# Fitting a nanobody to the strand surface of an Akkermansia thioesterase

An exposed β-sheet is an awkward surface to bind. Its hydrophobic side chains lie among acidic and basic ones, so a partner must cover the nonpolar area without burying charges that it cannot pair. This is the problem posed by the site studied here, a set of strands and adjoining loops on an acyl-CoA thioester hydrolase of the YbgC/YbaW family from Akkermansia. All structures and binding effects described are model predictions, and experiments might show otherwise.

Target sequence: MNENYPCMPFVRTRQVAFHDTDASGVAHFTRLLCLVEEVEHEYLRSRGLEVLSPDCGWPRVHVEVDYSSSAGLGDWLSIELSLGHVGTSSLEWKFAVFHSERPVMQGRYVVVRVGRGGKPQAISEAEKECLISGFSKEGNACK

Starting nanobody: EVQLVESGGGLVQAGGSLRLSCVASGITISGLTLAWYRQPPGNERDWVATIKNGKTDYADSVKGRFTVSRDNAKNTLYLQMNSLEPEDTATYYCWDFQNIIWGQGTLVTVSS

Here is the predicted structure of the unmutated complex.
């Protein structure tokens, strides 16, 4: 085995709702990003991490997105989330959104861990292990 | 580090065939969602084909002529291109949706 990180994405599905669409019946790009954010929050909770509290937050500081095709009302989307670079107080999230096998959009964004007062706060080594291990296949730890 | 390296491009006559390869290193491609994109000269990068959970899909312009596949033992993604047309001329890129990484590309030129 020649891989450094046997990581598999965290996958969830979401259906495009009426409130996600614009006047053309097409899902608005910002709504698709909100769906990705919901999957990120679901992942964090599944690992026992807080999404938001007086002492914890994850504001976005950078977003890159490429769009390949549209999604319409009623479409079931597969939302794939992966963890990229893990910094001292930052996380890189990588994502892809599909309608079946057809890519809708993909990209990455960076969040910063903040504590009370909105100041950057280090992510503990235990928290980093919890974040990384959720992407390990079949119980193998990421190196 | 994760790397994708494309090969197999070249000059071919219209109606001909080529097989492109994308060899991955630093990651196992089994279970990944991978794609081929292409960038015609002076144009934007266009989606060509995706392989995801053993299923495939293709852009309408290549459906029936191109086949994407993977060989997990060789850690390689393939694109079989048949019945090539001049409009297929482009630099072809392998893409990994999980790691957000492109290969360097391989040029395919189809002459009339």
């Amino acid at each position: 085995m020649n891989e450094n990180y046997p990581c598999m994405p965290f996958v969830r599905t979401r259906q495009v709702a009426f409130h996600d669409t614009d006047a053309s019946g097409v899902a608005h790009f910002t709504r698709l990003l909100c769906l990705v954010e919901e999957v990120e929050h679901e992942y964090l909770r599944s690992r026992g991490l807080e999404v938001l509290s007086p002492d914890c937050g994850w504001p976005r500081v950078h977003v890159e997105v490429d769009y390949s095709s549209s999604a319409g009302l009623g479409d079931w989307l597969s939302i794939e989330l992966s963890l990229g670079h893990v910094g001292t107080s930052s996380l890189e999230w990588k994502f892809a959104v599909f309608h079946s096998e057809r890519p809708v959009m993909q990209g990455r964004y960076v969040v910063v861990r903040v504590g009370r007062g909105g100041k950057p706060q280090a992510i503990s080594e235990a928290e980093k292990e919890c974040l990384i291990s959720g992407f390990s296949k079949e119980g193998n730890a990421c190196k | 580090e994760v790397q994708l390296v494309e090969s197999g491009g070249g000059l071919v006559q219209a109606g001909g065939s080529l097989r492109l390869s994308c060899v991955a290193s630093g990651i196992t491609i089994s279970g990944l969602t991978l794609a081929w994109y292409r960038q015609p000269p002076g144009n934007e990068r266009d989606w060509v084909a995706t392989i995801k959970n053993g299923k495939t899909d293709y852009a309408d312009s290549v459906k029936g002529r191109f086949t994407v596949s993977r060989d997990n033992a060789k850690n390689t993604l393939y694109l079989q291109m048949n019945s090539l047309e001049p409009e297929d001329t482009a630099t072809y890129y392998c893409w990994d949706f999980q790691n957000i990484i492109w290969g360097q590309g391989t040029l395919v030129t189809v002459s009339s």

Residues are numbered sequentially along each chain, without an antibody numbering scheme. Mutations are always in the binder, and each mutant is built from, and compared with, the best design so far.

## CDR2 and its neighboring loops

The first mutant is G31L + K55Y. In CDR1, G31 grazes target M8, while K55 in CDR2 lies against target E101. Predicted binding is weaker, and the complex has no reliable pose. Tyrosine removes a positive charge beside a glutamate, which may be costly, although the leucine could also be responsible.

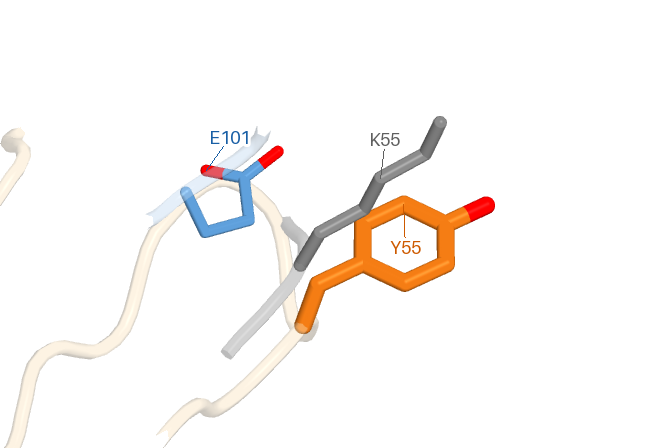
K55Y beside target E101, with the old side chain in gray, the new one in orange and target residues in blue. The close-ups each come from a single predicted structure, whose polar contacts are dashed; only those that persist from model to model count as bonds in the text.

G26F + F97Y alters a CDR1 glycine that brushes target N2 and N4, and a CDR3 phenylalanine that rests on target A96, F98, P103 and Q106. It ranks lower and cannot be placed with confidence. A hydroxyl may be hard to accommodate in that largely nonpolar patch, and replacing glycine may strain CDR1.

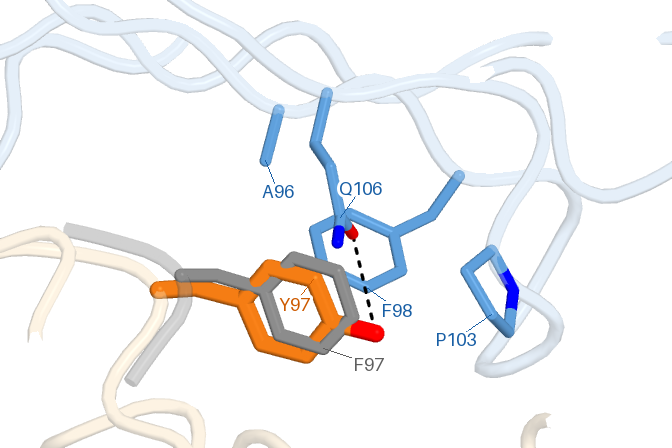
F97Y with target A96, F98, P103 and Q106.

In I27T + D57N, the CDR1 isoleucine has no lasting target contact, whereas D57 in CDR2 touches target E101 and forms a salt bridge with target R102. The result is a predicted loss, with an uncertain binding mode. Asparagine keeps the shape of aspartate without its charge, but threonine may independently disturb CDR1.

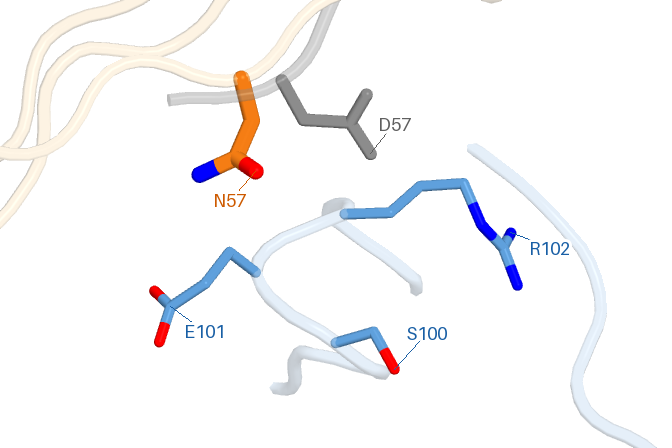
D57N with target S100, E101 and R102.

D57L + Y58F replaces the same aspartate along with its neighbor, a tyrosine in faint contact with target R102. This mutant ranks worse and yields no dependable structure. Both mutations remove polar groups beside a charged loop, a plausible penalty that cannot be assigned to either alone.

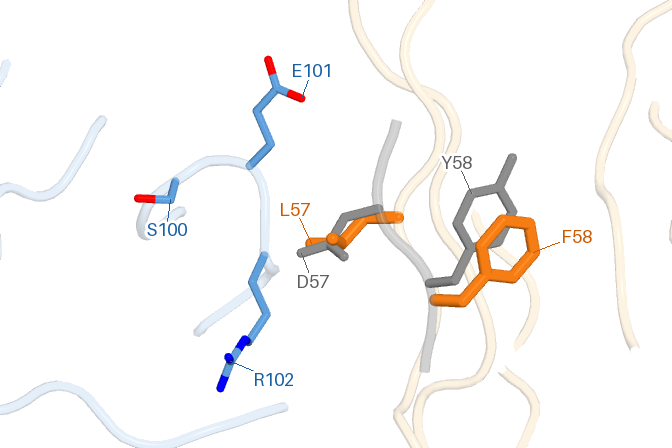
D57L + Y58F with target S100, E101 and R102.

## The strands around target F98 and K94

T33V changes only a CDR1 threonine that sits against target F98. Predicted binding is weaker, and the pose becomes uncertain. Valine is nearly the same shape but has a methyl in place of the hydroxyl, so the hydroxyl probably matters, perhaps because target E80 is close.

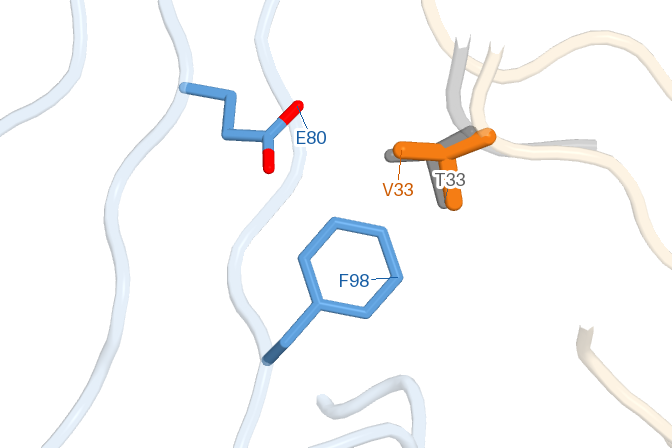
T33V with target E80 and F98.

T50S + F97Y trims a CDR2 threonine that contacts target E101 and again alters the ring on the target F98 patch. It ranks lower, without a trustworthy pose. Tyrosine at 97 has now accompanied a loss with two different partners, which casts suspicion on it, though serine also gives up a methyl group.

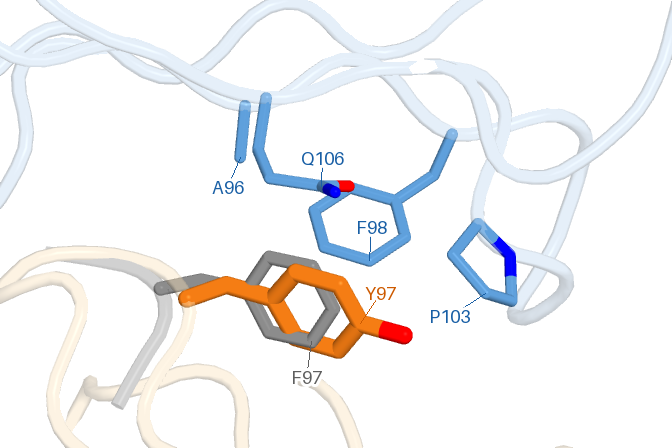
F97Y with target A96, F98, P103 and Q106.

T56R + F97W enlarges that same ring, together with a CDR2 threonine at the fringe of target E101. A predicted loss follows, and no clear binding mode emerges. The patch may have little room for anything larger than phenylalanine, although the arginine's effect is unknown.

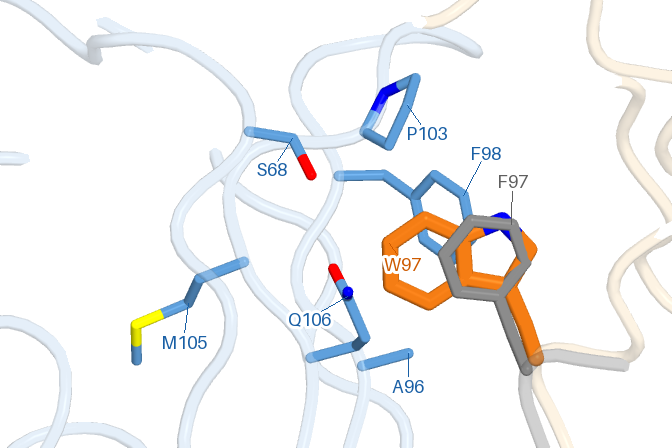
F97W with target S68, A96, F98, P103, M105 and Q106.

K55R + N99D changes the lysine against target E101 and a CDR3 asparagine that makes a backbone hydrogen bond with target K94. The mutant ranks worse and is not confidently positioned. The original contacts do not explain this, since arginine keeps the charge and aspartate could keep the backbone bond.

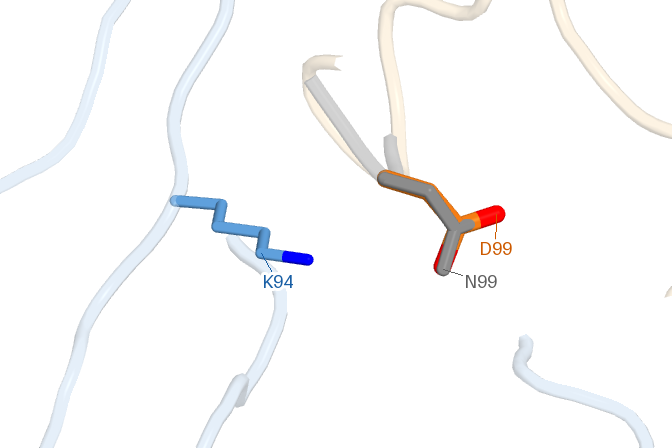
N99D with target K94.

T50H + I100F introduces rings in place of the threonine on target E101 and a CDR3 isoleucine that leans on target K94. Predicted binding is weaker, with the pose unresolved. Either rigid ring could crowd a space suited to a smaller side chain.

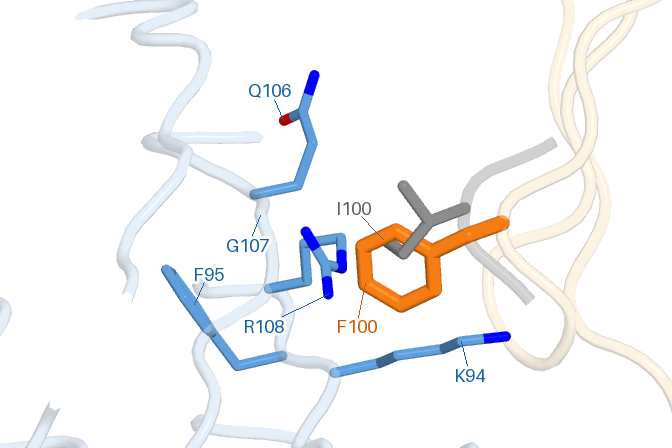
I100F with target K94, F95, Q106, G107 and R108.

## The rim and the target's N-terminal loop

Y58H replaces the tyrosine that skims target R102. The rank is essentially unchanged, and the mutation is not retained. Histidine makes no persistent contact, and the salt bridge from binder D57 to target R102 disappears. That bridge therefore seems dispensable, which weakens it as an explanation for the earlier losses at position 57.

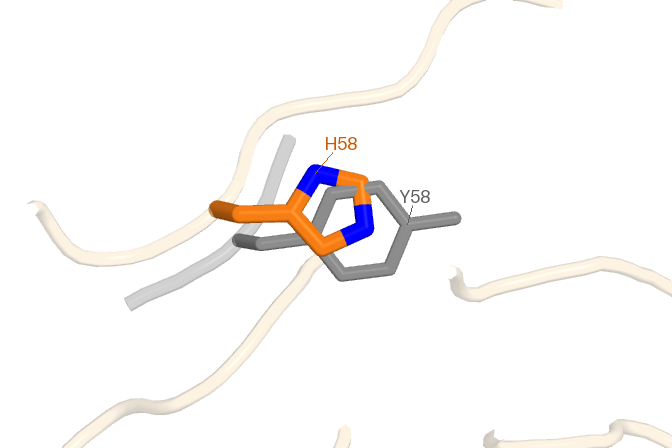
Y58H, with no target residue close enough to be drawn.

G31M + Q98N changes the glycine near target M8 and a CDR3 glutamine that rests on target P9. This is a predicted gain, and both mutations are carried forward. M31 now packs against target M8, while the shorter N98 only grazes target P9, S82 and K94. Elsewhere, binder L32 meets target P6 and binder Y37 hydrogen-bonds to target Q106. Added hydrophobic contact with the N-terminal loop is a likely contributor, though neither mutation is tested alone.

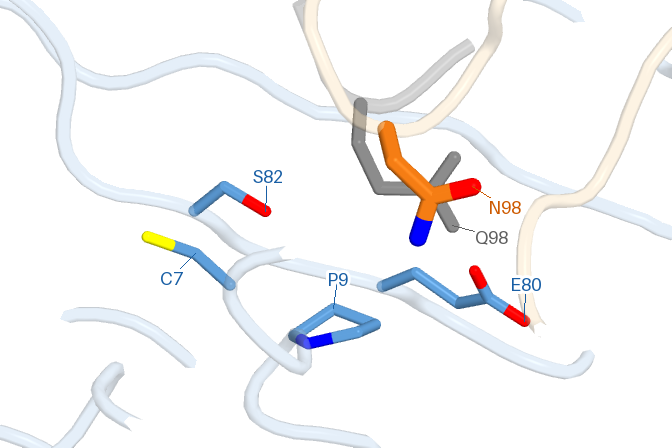
Q98N with target C7, P9, E80 and S82.

I27F + Y58S alters the CDR1 isoleucine, which now lies on target P6, and the tyrosine at the edge of target R102. It ranks far higher and becomes the best design so far. F27 has no stable target contact and S58 remains peripheral, but hydrogen bonds appear from binder T33, K52 and W95 to target E80, S78 and Q106, respectively. Binder L32 leaves target P6, binder Y37 loses its bond to target S68, and binder D57 stops packing against target E101. The benefit thus seems indirect, perhaps a reseating of the loops on the strands.

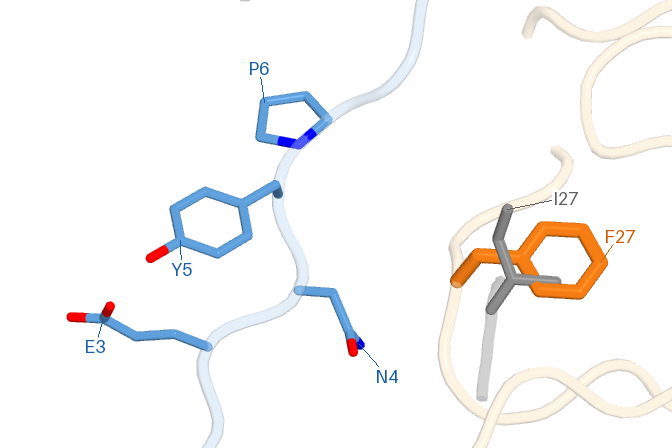
I27F with target E3, N4, Y5 and P6.

## Polar contacts and the CDR3 edge

T50K + S58Y restores the tyrosine where serine brushes target R102, and replaces a threonine that now both touches target E101 and hydrogen-bonds to its backbone. Predicted binding is much weaker, with no reliable pose. Lysine offers a complementary charge but is probably too long to keep this close fit. The reversion may also undo part of the previous gain.

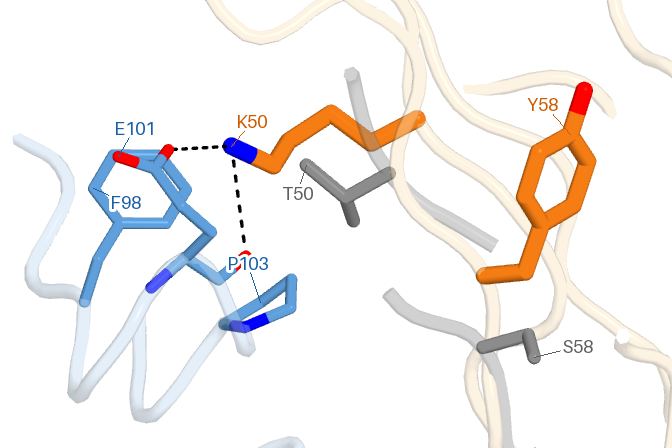
T50K + S58Y with target F98, E101 and P103.

In T33P + D57Q, the threonine bonds to target E80 and rests on target F98, while the aspartate pairs with target R102 close to the like charge of target E101. The mutant ranks far lower, and its placement is uncertain. Proline lacks the hydroxyl, as valine does, and also constrains the backbone. Any relief of repulsion by glutamine is evidently insufficient.

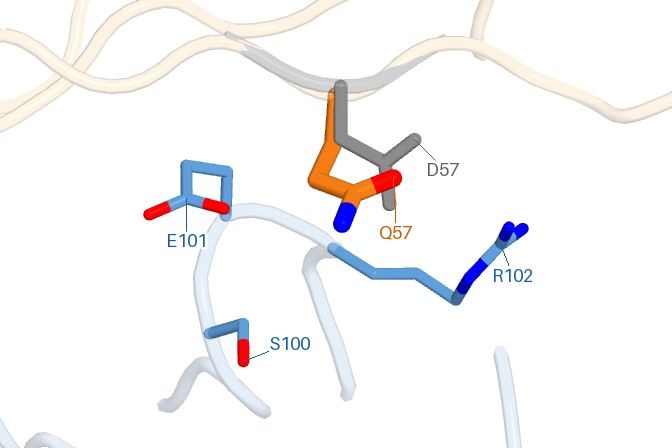
D57Q overlaid on the earlier design's pose, with target S100, E101 and R102.

T33S + T50R replaces both hydrogen-bonding threonines, one at target E80 and F98, the other at target E101. The predicted loss is large, and no convincing pose remains. Arginine may overfill position 50. Serine keeps the hydroxyl at 33 but lacks the methyl, so it may pack less well there.

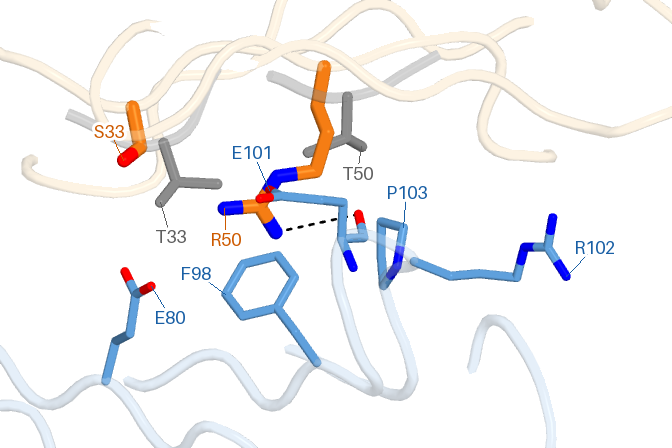
T33S + T50R with target E80, F98, E101, R102 and P103.

I100L changes only the branching of the side chain on target K94. Predicted binding is much stronger, and the mutation is kept. Leucine contacts both target K94 and R108, probably along their aliphatic stems, which its more distant branch point may help it span. Binder L32 also reaches target C7 and binder N98 hydrogen-bonds to target E80, while binder W95 loses contact with target Q106.

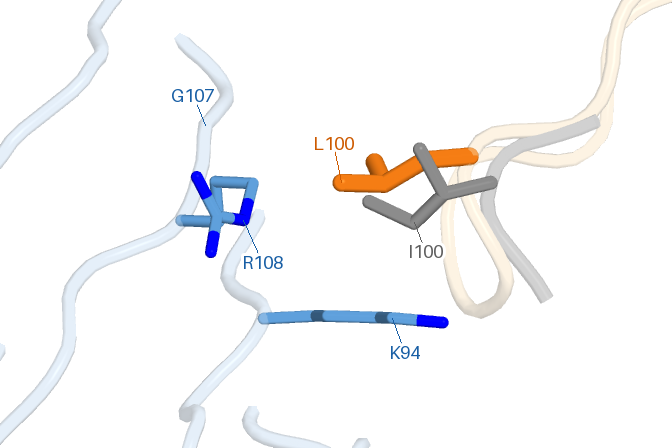
I100L with target K94, G107 and R108.

## What the site asks of a binder

The best design overall carries I27F + G31M + Y58S + Q98N + I100L. It ranks far higher than the starting nanobody, and its interface is predicted with confidence.

Final nanobody: EVQLVESGGGLVQAGGSLRLSCVASGFTISMLTLAWYRQPPGNERDWVATIKNGKTDSADSVKGRFTVSRDNAKNTLYLQMNSLEPEDTATYYCWDFNNLIWGQGTLVTVSS

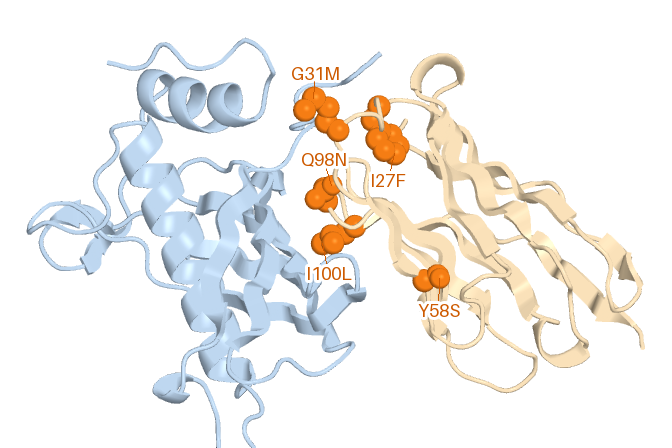
The whole final complex, with the target in pale blue, the binder in pale orange and side chains that differ from the start as orange spheres.

The predictions favor a hydrophobic center with closely fitted polar groups around it. Binder F97 covers target A96, F98, P103 and Q106, and framework W47 lies on target R102 and P103. Target E80 is met by hydrogen bonds from binder T33 and N98 and a salt bridge from binder K52, which also bonds to target S78. Binder T50 and K55 engage target E101, and binder N99 holds target K94 through a backbone bond.

At the edges, the favored side chains are aliphatic or flexible: leucine at 100 across target K94 and R108, and methionine at 31 and leucine at 32 on target M8 and C7. Phenylalanine at 27 and serine at 58 are favored as a pair, despite making little direct contact.

The clearest thing to avoid is removing the hydroxyl at 33. Larger rings at 97 and replacements of binder T50, K55 or D57 also accompany predicted losses, but only alongside other mutations, so those cautions are less certain. Simply adding bulk or a complementary charge is no dependable route to stronger predicted binding here; the better-supported choice is to keep the compact threonines and central phenylalanine while adjusting the fit around them.